Researcher: The target is Universal stress protein A.

Target sequence: MAYKHILIAVDLSPESKVLVEKAVSMARPYNAKVSLIHVDVNYSDLYTGLIDVNLGDMQKRISEETHHALTELSTNAGYPITETLSGSGDLGQVLVDAIKKYDMDLVVCGHHQDFWSKLMSSARQLINTVHVDMLIVPLRDEEE

Starting binder sequence: SNYYNYDFKYVLVYVIFEDGSIKTIKVKATKRNVDRLFDYLEALEEEEYKKGGSITLLIPLTDD

Predicted complex (target, then binder):
């Protein structure tokens, strides 16, 4: 049936805006809540956990580039973004934490060749851990 | 043990092609079946990419 709160997992590539556009177009007819999350799977040693990038004190824990990119996606979404989140560590655990904290019922992520491989290695366990529907959308590099 | 225990009896995947057609795949939720399913999905995505197409995957939560 209709989703109530959709979480969009972005890798902050140029194609992230396409993913947000597609997810928003699905959310708009049902007036679903939409939230963004970026998970940095390559920097698990720097910090672990979930950060709301809209909180003023949180900028110390994420890079300026990540904060700027998430804020730009949120501002340019053409739809209200309920939460804008940054996480670091295990992809599955970060997603579970966000889903539980904000009562989300769909996770949307895109696939690139590199991200696809990382997603597939995690998705086999994520089905049993996140306990929500998953939508995986194809993304292509933008034209040069 | 050599296998993950899944909370579900089955894994269901809707494969959505660019022309709007849908392929439905349902497998018993064992580590072997899930590994084979995702290997198949990777291969299918690669074949569609070679044709200039793509697939969207919907993996609903099931409690069968």
């Amino acid at each position: 049936m209709a989703y109530k709160h959709i979480l969009i997992a972005v890798d902050l590539s140029p194609e992230s805006k396409v993913l947000v556009e597609k997810a928003v177009s699905m959310a708009r007819p049902y007036n679903a809540k939409v939230s963004l999350i970026h998970v940095d799977v390559n920097y698990s040693d720097l910090y672990t956990g979930l950060i709301d990038v809209n909180l003023g004190d949180m900028q110390k824990r994420i890079s300026e580039e990540t904060h700027h990119a998430l804020t730009e996606l949120s501002t340019n979404a053409g739809y209200p973004i309920t939460e804008t989140l940054s996480g670091s560590g295990d992809l599955g655990q970060v997603l579970v934490d966000a889903i539980k904290k904000y009562d989300m019922d769909l996770v949307v992520c895109g696939h690139h060749q590199d991200f696809w491989s990382k997603l597939m290695s995690s998705a086999r366990q994520l089905i049993n851990t996140v306990h929500v529907d998953m939508l995986i959308v194809p993304l292509r590099d933008e034209e040069e | 043990s050599n296998y993950y225990n899944y909370d579900f009896k089955y894994v269901l995947v809707y494969v959505i092609f660019e022309d709007g057609s849908i392929k439905t795949i349902k497998v018993k939720a064992t580590k072997r079946n899930v590994d084979r399913l995702f290997d198949y999905l990777e291969a299918l995505e690669e074949e569609e990419y070679k044709k200039g197409g793509s697939i969207t995957l919907l993996i609903p939560l099931t409690d069968d």

Modeller: Every structure and binding outcome here comes from computed predictions, not from measurements.

Researcher: The first round is Thr56→Gly. This threonine, in the binder's third strand, packs against the target's Leu135 and Val137. What is the expected binding outcome?

Modeller: Probably diminished binding, so the starting design remains the parent sequence. Glycine only grazes the target's Ile136 and Pro138, and nearby contacts shift. Removing the side chain likely costs both packing and strand stiffness.

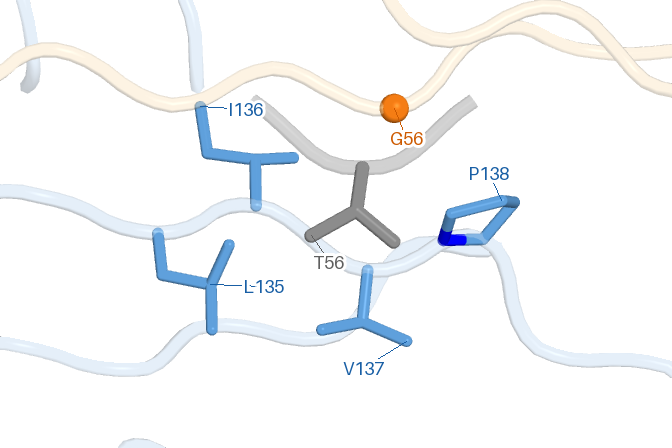
Thr56→Gly beside the target's Leu135 and Val137, with the old side chain gray, the new one orange and target residues blue. Throughout, dashed lines are the polar contacts of just the one model drawn; some don't hold up in repeat predictions, and the text doesn't count them.

Researcher: Lys50, in the binder's helix, has no steady hold on the target. What's the verdict on Lys50→Ala?

Modeller: Favourable: predicted binding improves, and this becomes the parent sequence. Alanine merely brushes the target's Arg140 and a few contacts disappear elsewhere, so contacts don't explain the gain. Removing a positive charge near that arginine may help.

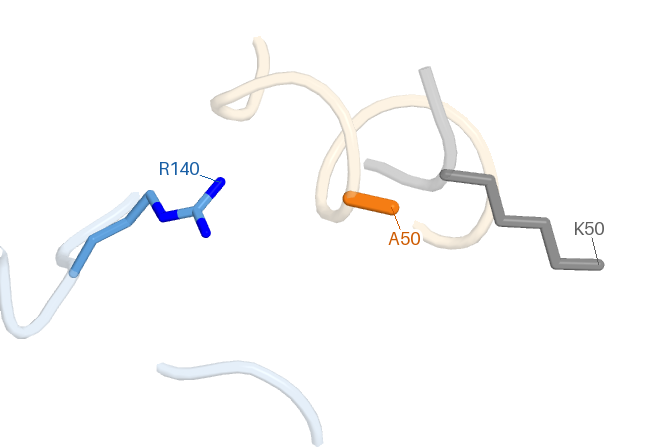
Lys50→Ala with the target's Arg140.

Researcher: Next is Val34→Ile + Glu42→Asp + Glu45→His, all in the helix. Val34 now makes no steady contact. Both glutamates pack on the target's Trp116, with Glu42 hydrogen-bonding to its Ser117 and Glu45 to its His111. I need a binder at least as good as the parent sequence. Does this clear that bar?

Modeller: No, it is predicted to fall short. Ile34 finds no steady partner, Asp42 hydrogen-bonds to Trp116 instead of Ser117, and His45 keeps the packing without the hydrogen bond. The altered polar contacts may matter, but no single replacement can be blamed.

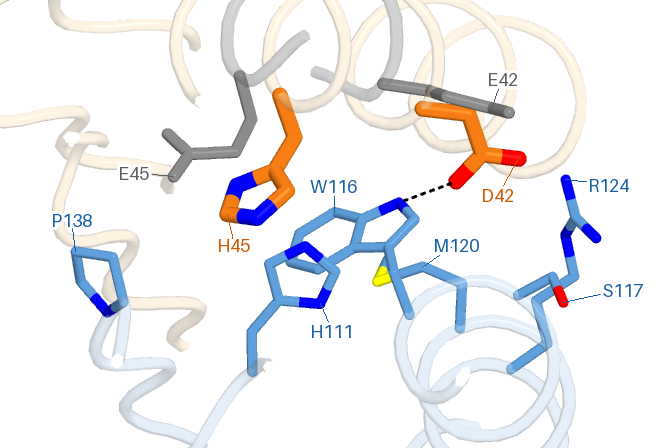
Glu45→His and Glu42→Asp near the target's His111, Trp116 and Ser117.

Researcher: In the binder's loops, Tyr6 rests on the target's Asn128, Ser54 skims its Ile136 and Pro138, and Ile55 packs on its Leu135. What do you expect from Tyr6→Ile + Ser54→Ala + Ile55→Ala?

Modeller: Probably much weaker binding. Ile6 loses hold, both alanines make only glancing contact, and the binder's Glu42 loses its bond to Ser117. Shrinking two packing side chains at once plausibly loosens separate parts of the interface.

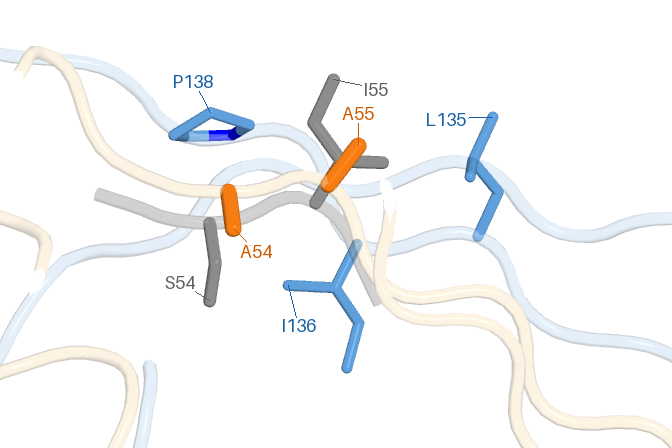
Ile55→Ala and Ser54→Ala beside the target's Leu135, Ile136 and Pro138.

Researcher: What's the verdict on Asp35→Arg + Tyr49→Glu + Lys51→Met, in the helix? Asp35 and Lys51 lightly touch the target's Arg124 and Arg140, respectively. Tyr49 packs on the target's His111, His112, Gln113 and Pro138, and hydrogen-bonds to its Leu139 backbone.

Modeller: Strongly unfavourable, with far weaker predicted binding. The binder has no reliable placement, so new contacts can't be read. Losing the tyrosine's broad packing and setting an arginine beside Arg124 are both plausible causes.

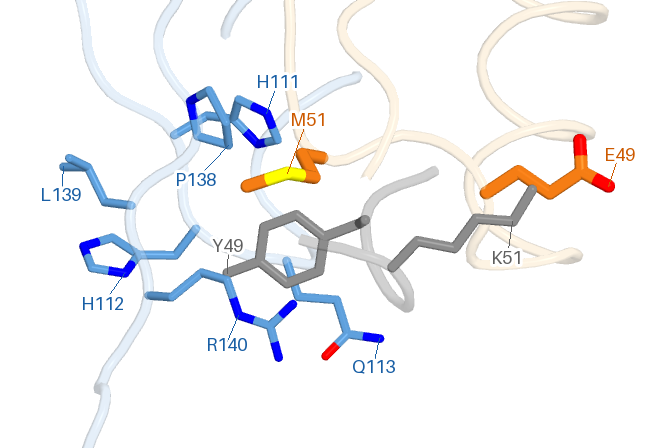
Tyr49→Glu and Lys51→Met, laid onto the parent's pose, near the target's His111, Gln113, Pro138 and Arg140.

Researcher: Gly53, in the loop after the binder's helix, brushes the target's Pro138 and Arg140. Does Gly53→Pro at least match the parent sequence?

Modeller: No, the prediction falls far short. Proline packs on Pro138, as does the binder's Ile55, but the bond from Glu42 to the target's Ser117 goes. Proline's ring may restrict the backbone too much for this loop.

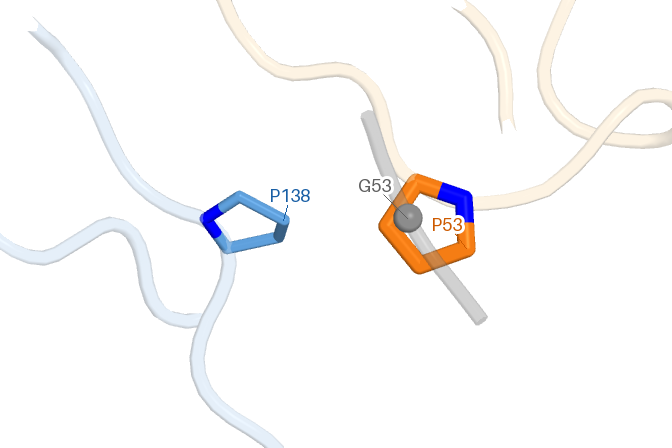
Gly53→Pro beside the target's Pro138.

Researcher: Now Asp7→Lys + Leu41→Phe + Ile59→Ala. Loop residue Asp7 has no steady partner, Leu41 in the helix grazes the target's Trp116, and Ile59 in the third strand packs on its Asp133. What is the expected outcome?

Modeller: Probably greatly diminished binding, with no trustworthy pose to inspect. Trimming Ile59 could undermine the strand that pairs with the target, though the three effects can't be separated.

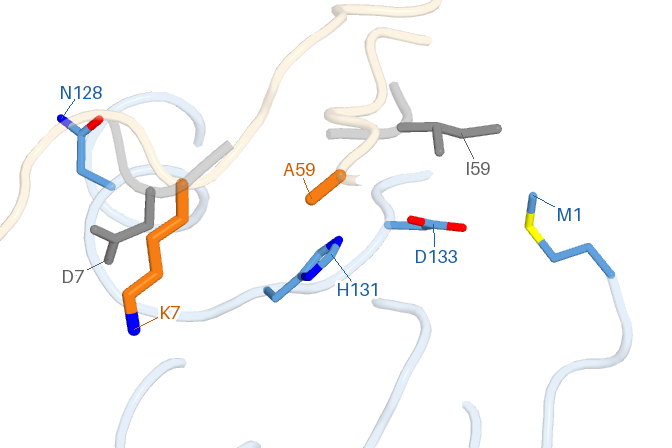
Ile59→Ala and Asp7→Lys, laid onto the parent's pose, near the target's Asn128, His131 and Asp133.

Researcher: And the verdict on Asp7→Pro + Glu45→His + Pro60→Leu? Asp7 lacks a steady contact, Glu45 engages the target's His111 and Trp116, and Pro60, in the third strand, packs on its Ile127, His131 and Val132.

Modeller: Favourable: modelled binding improves, making this the new parent sequence. Pro7 packs on His131, His45 hydrogen-bonds to the target's Gln113 while staying on Trp116, and Leu60 lies against its Asp133. The binder's Ile55 and Leu57 also gain packing on the target's Trp116 and Met120, respectively. Leucine may suit the strand better than proline, but the credit belongs to the set. His45 also appeared in a losing combination.

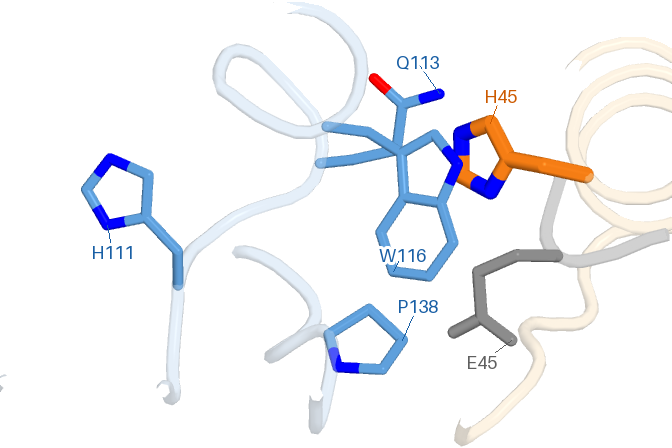
Glu45→His among the target's His111, Gln113 and Trp116.

Researcher: Leu61, in that strand, packs on the target's Ile127, His131 and Val132, and its backbone hydrogen-bonds to the target's Asp133. Is Leu61→Phe at least as good as its parent?

Modeller: No, it is expected to fall short. Phenylalanine keeps all those contacts, but the binder's Tyr6 stops packing on the target's Asn128. The larger ring may crowd this corner.

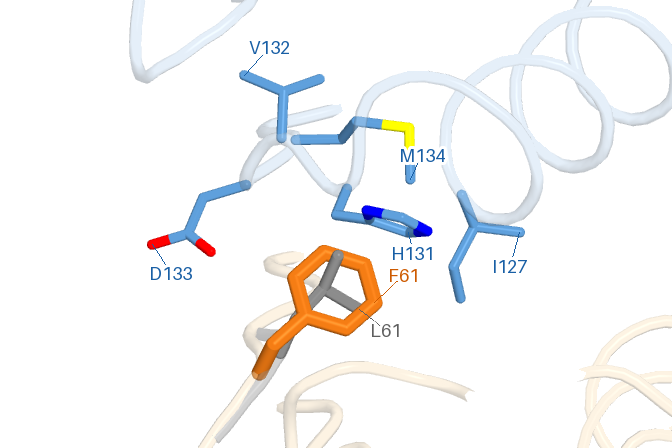
Leu61→Phe against the target's Ile127, His131, Val132 and Asp133.

Researcher: The binder's Glu18, in a loop, now forms a salt bridge with the target's Arg140. What do you expect of Glu18→Leu?

Modeller: Probably unchanged binding, so the parent sequence stays. Leucine makes no steady contact. The bridge seems dispensable, perhaps because water competes well for exposed charges.

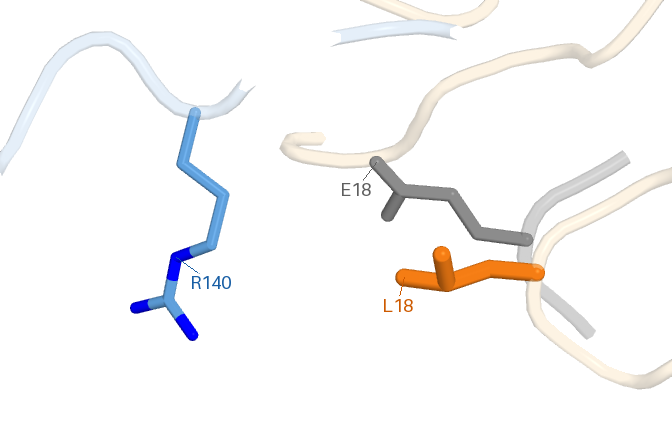
Glu18→Leu with the target's Arg140.

Researcher: What's the verdict on Leu41→Phe alone? That helix leucine only skims the target's Trp116.

Modeller: Neutral. Predicted binding is unchanged, and the replacement isn't kept. The ring reaches the target's Met120, apparently adding little. Its tolerance here suggests it wasn't the main trouble in the earlier triple, although the parent differed.

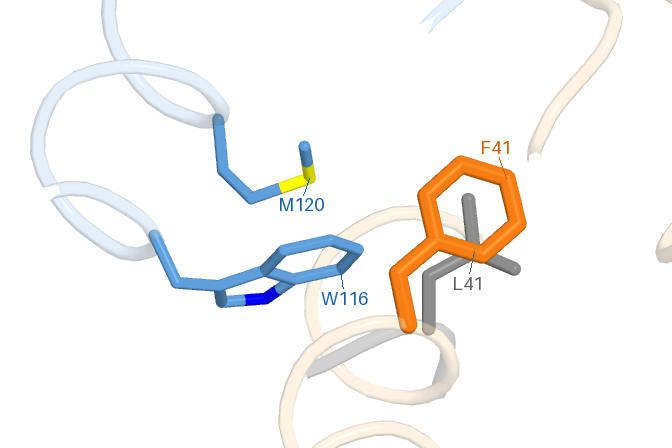
Leu41→Phe near the target's Trp116 and Met120.

Researcher: Take Phe38→Asp + Glu42→Lys + Gly52→Glu. From the binder's helix, Phe38 covers the target's Met120, Ala123, Arg124 and Ile127, and Glu42 bonds to its Ser117. Loop residue Gly52 makes a backbone hydrogen bond to its Arg140. Does this keep up with the parent?

Modeller: No, it falls short in the prediction. Asp38 still touches Met120 and forms a salt bridge to Arg124, but the binder's Asp35 loses its own bridge there. Lys42 has no steady partner, and Glu52 makes only passing contacts. A charge is probably poor compensation for a ring on this largely hydrophobic patch, though the other replacements may contribute.

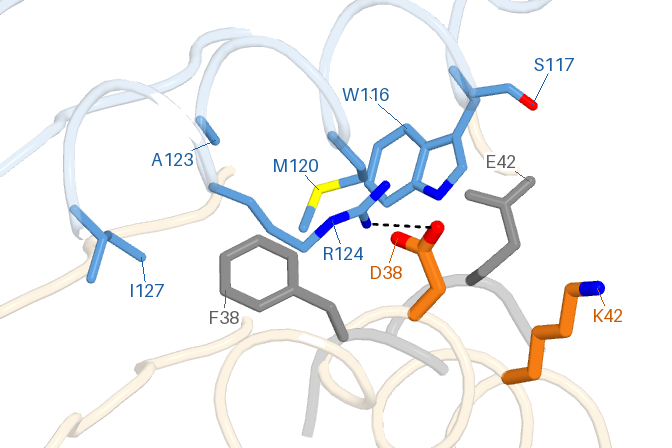
Phe38→Asp and Glu42→Lys facing the target's Ser117, Met120, Ala123, Arg124 and Ile127.

Researcher: What should come of Val34→Phe + Asp35→Glu + Gly53→Ala? Val34 grazes the target's Arg124, Asp35 forms a salt bridge with it, and Gly53 brushes its Arg140.

Modeller: Probably unchanged binding, and the parent stays. Phe34 packs on the target's Ile127, Glu35 loses the bridge, and Ala53 skims its Gln113. Gains and losses may cancel. In this combination, position 53 accepts alanine, which restricts a backbone less than proline.

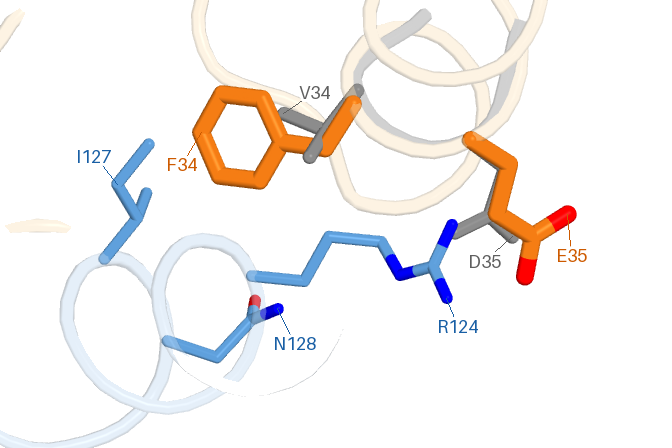
Val34→Phe and Asp35→Glu near the target's Arg124 and Ile127.

Researcher: Your verdict on Phe8→Leu + Glu18→Asn + Tyr49→Phe? Loop residue Phe8 packs on the target's Ile127 and His131, Glu18 pairs with its Arg140, and Tyr49 now rests on its Gln113.

Modeller: Unfavourable, with weaker predicted binding. Phe49 stays on Gln113, but Leu8 and Asn18 lose contact. The binder's Tyr6, Pro7 and Leu61 each lose an interaction too. Since Glu18 seemed dispensable, the missing ring at position 8 is the likeliest cause, though it isn't isolated.

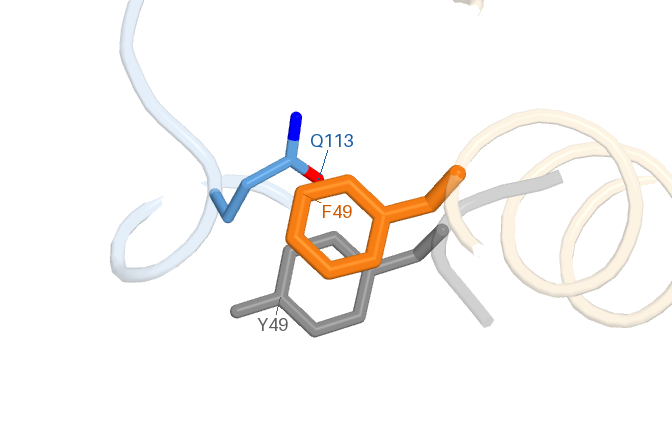
Tyr49→Phe beside the target's Gln113.

Researcher: Consider Phe8→His + Glu18→Asp + Phe38→Leu. Both binder phenylalanines touch the target's Ile127, Phe8 also meeting its His131 and Phe38 its Met120, Ala123 and Arg124. Glu18 pairs with its Arg140. Does this reach the parent's level?

Modeller: No, its computed binding is weaker. His8 keeps only His131, Leu38 keeps only Arg124, and Asp18 loses the bridge. The binder's Val34 picks up Ile127, but probably cannot stand in for two large hydrophobic rings.

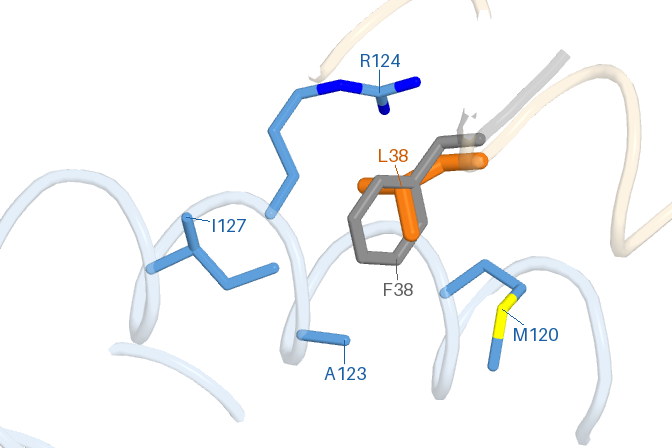
Phe38→Leu facing the target's Met120, Ala123, Arg124 and Ile127.

Researcher: What is expected of Pro7→Ser + Glu18→Lys + Leu61→Pro? Pro7 packs on the target's His131, Glu18 pairs with its Arg140, and Leu61 sits on its Ile127, His131 and Val132, with a backbone bond to its Asp133.

Modeller: Probably unchanged binding, so none is carried forward. Ser7 just brushes His131, and Lys18 has no steady partner. Pro61 retains the packing, with a backbone bond to His131 instead. Position 61 seems to accommodate a compact side chain more readily than phenylalanine.

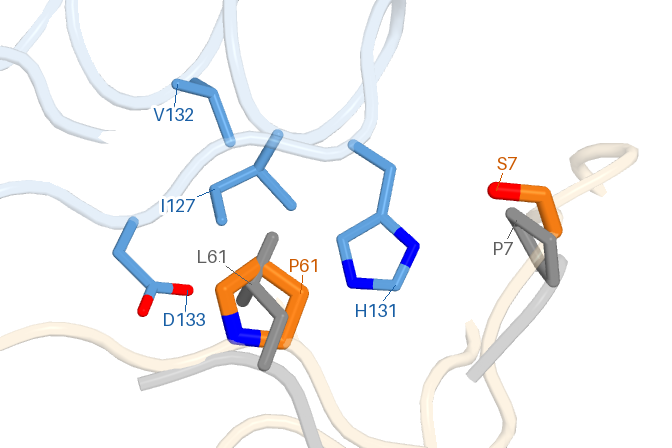
Leu61→Pro and Pro7→Ser around the target's Ile127, His131, Val132 and Asp133.

Researcher: The binder's His45 hydrogen-bonds to the target's Gln113 and packs on its Trp116. What's the verdict on His45→Trp?

Modeller: Neutral in the prediction, leaving the parent in place. Tryptophan packs on both, and the binder's Tyr49 takes up a hydrogen bond to Gln113, perhaps compensating. Asp35 loses its bridge to the target's Arg124, again without an evident net cost.

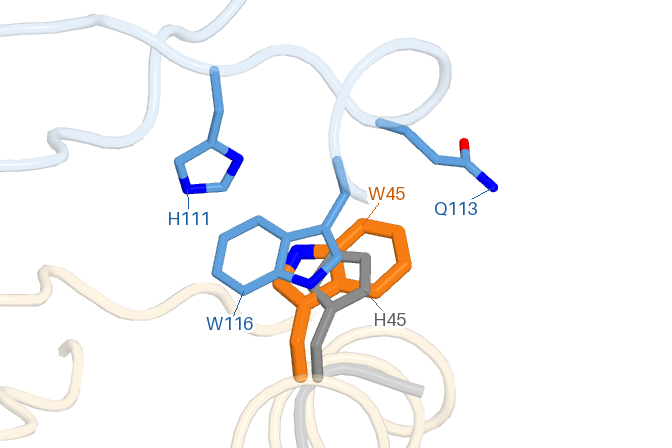
His45→Trp near the target's Gln113 and Trp116.

Researcher: Does Tyr6→Phe + Glu42→Arg + Leu58→His at least equal the parent? Tyr6 packs on the target's Ile127 and Asn128 and hydrogen-bonds to the latter. Glu42 bonds to its Ser117, and Leu58, in the third strand, packs on its Leu135.

Modeller: No, it is predicted to fall short. Phe6 keeps the packing without the hydrogen bond, and Arg42 trades Ser117 for packing on the target's Trp116. His58 stays on Leu135 and bonds to the target's Tyr3. The two lost hydrogen bonds may outweigh the new one, but their shares are unknown.

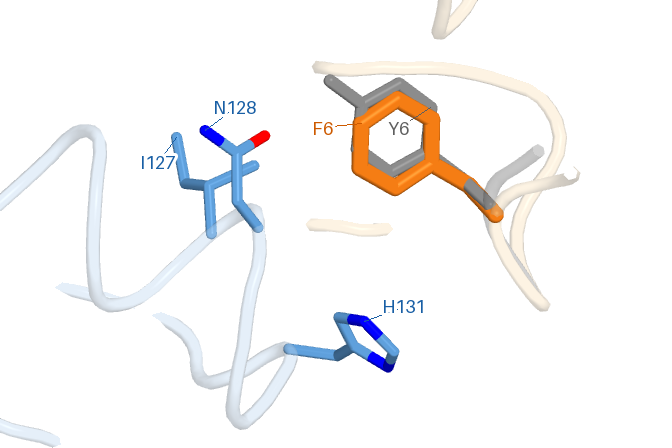
Tyr6→Phe beside the target's Ile127, Asn128 and His131.

Researcher: Which design is best overall?

Modeller: The one carrying Asp7→Pro + Glu45→His + Lys50→Ala + Pro60→Leu. Its predicted binding is far better than the starting design's, and its modelled interface is confident.

Final binder sequence: SNYYNYPFKYVLVYVIFEDGSIKTIKVKATKRNVDRLFDYLEALHEEEYAKGGSITLLILLTDD

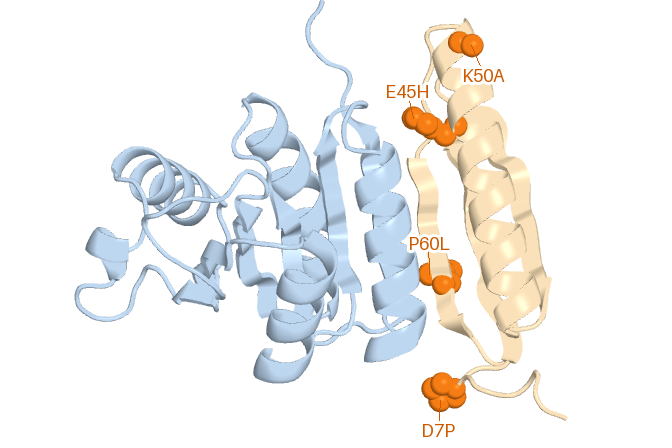
The final complex, with the target pale blue, the binder pale orange and side chains that differ from the start as orange spheres.

Researcher: What does this target want from a binder?

Modeller: The predictions favor a strand that pairs with the target's own, with backbone bonds from binder Leu57 and Ile59 to target Ile136 and Met134. They favor hydrophobic side chains along it, a moderately sized one at 61, and threonine over glycine at 56.

On the target's helix, they favor aromatic coverage: binder Phe38 across Met120 to Ile127, Phe8 on Ile127 and His131, and Tyr6 bonding to Asn128. Binder Glu42 reaching target Ser117 and a ring at 49 near target Gln113 also look worth keeping. All this side-chain evidence comes largely from combined replacements. Position 45 accepts histidine or tryptophan against the target's Trp116, and alanine beats lysine at 50.

The salt bridges from binder positions 18 and 35 appear optional. The predictions argue against proline at 53, phenylalanine at 61 and, less certainly, arginine at 35 or shrinking the side chains at 8, 38, 55 and 59.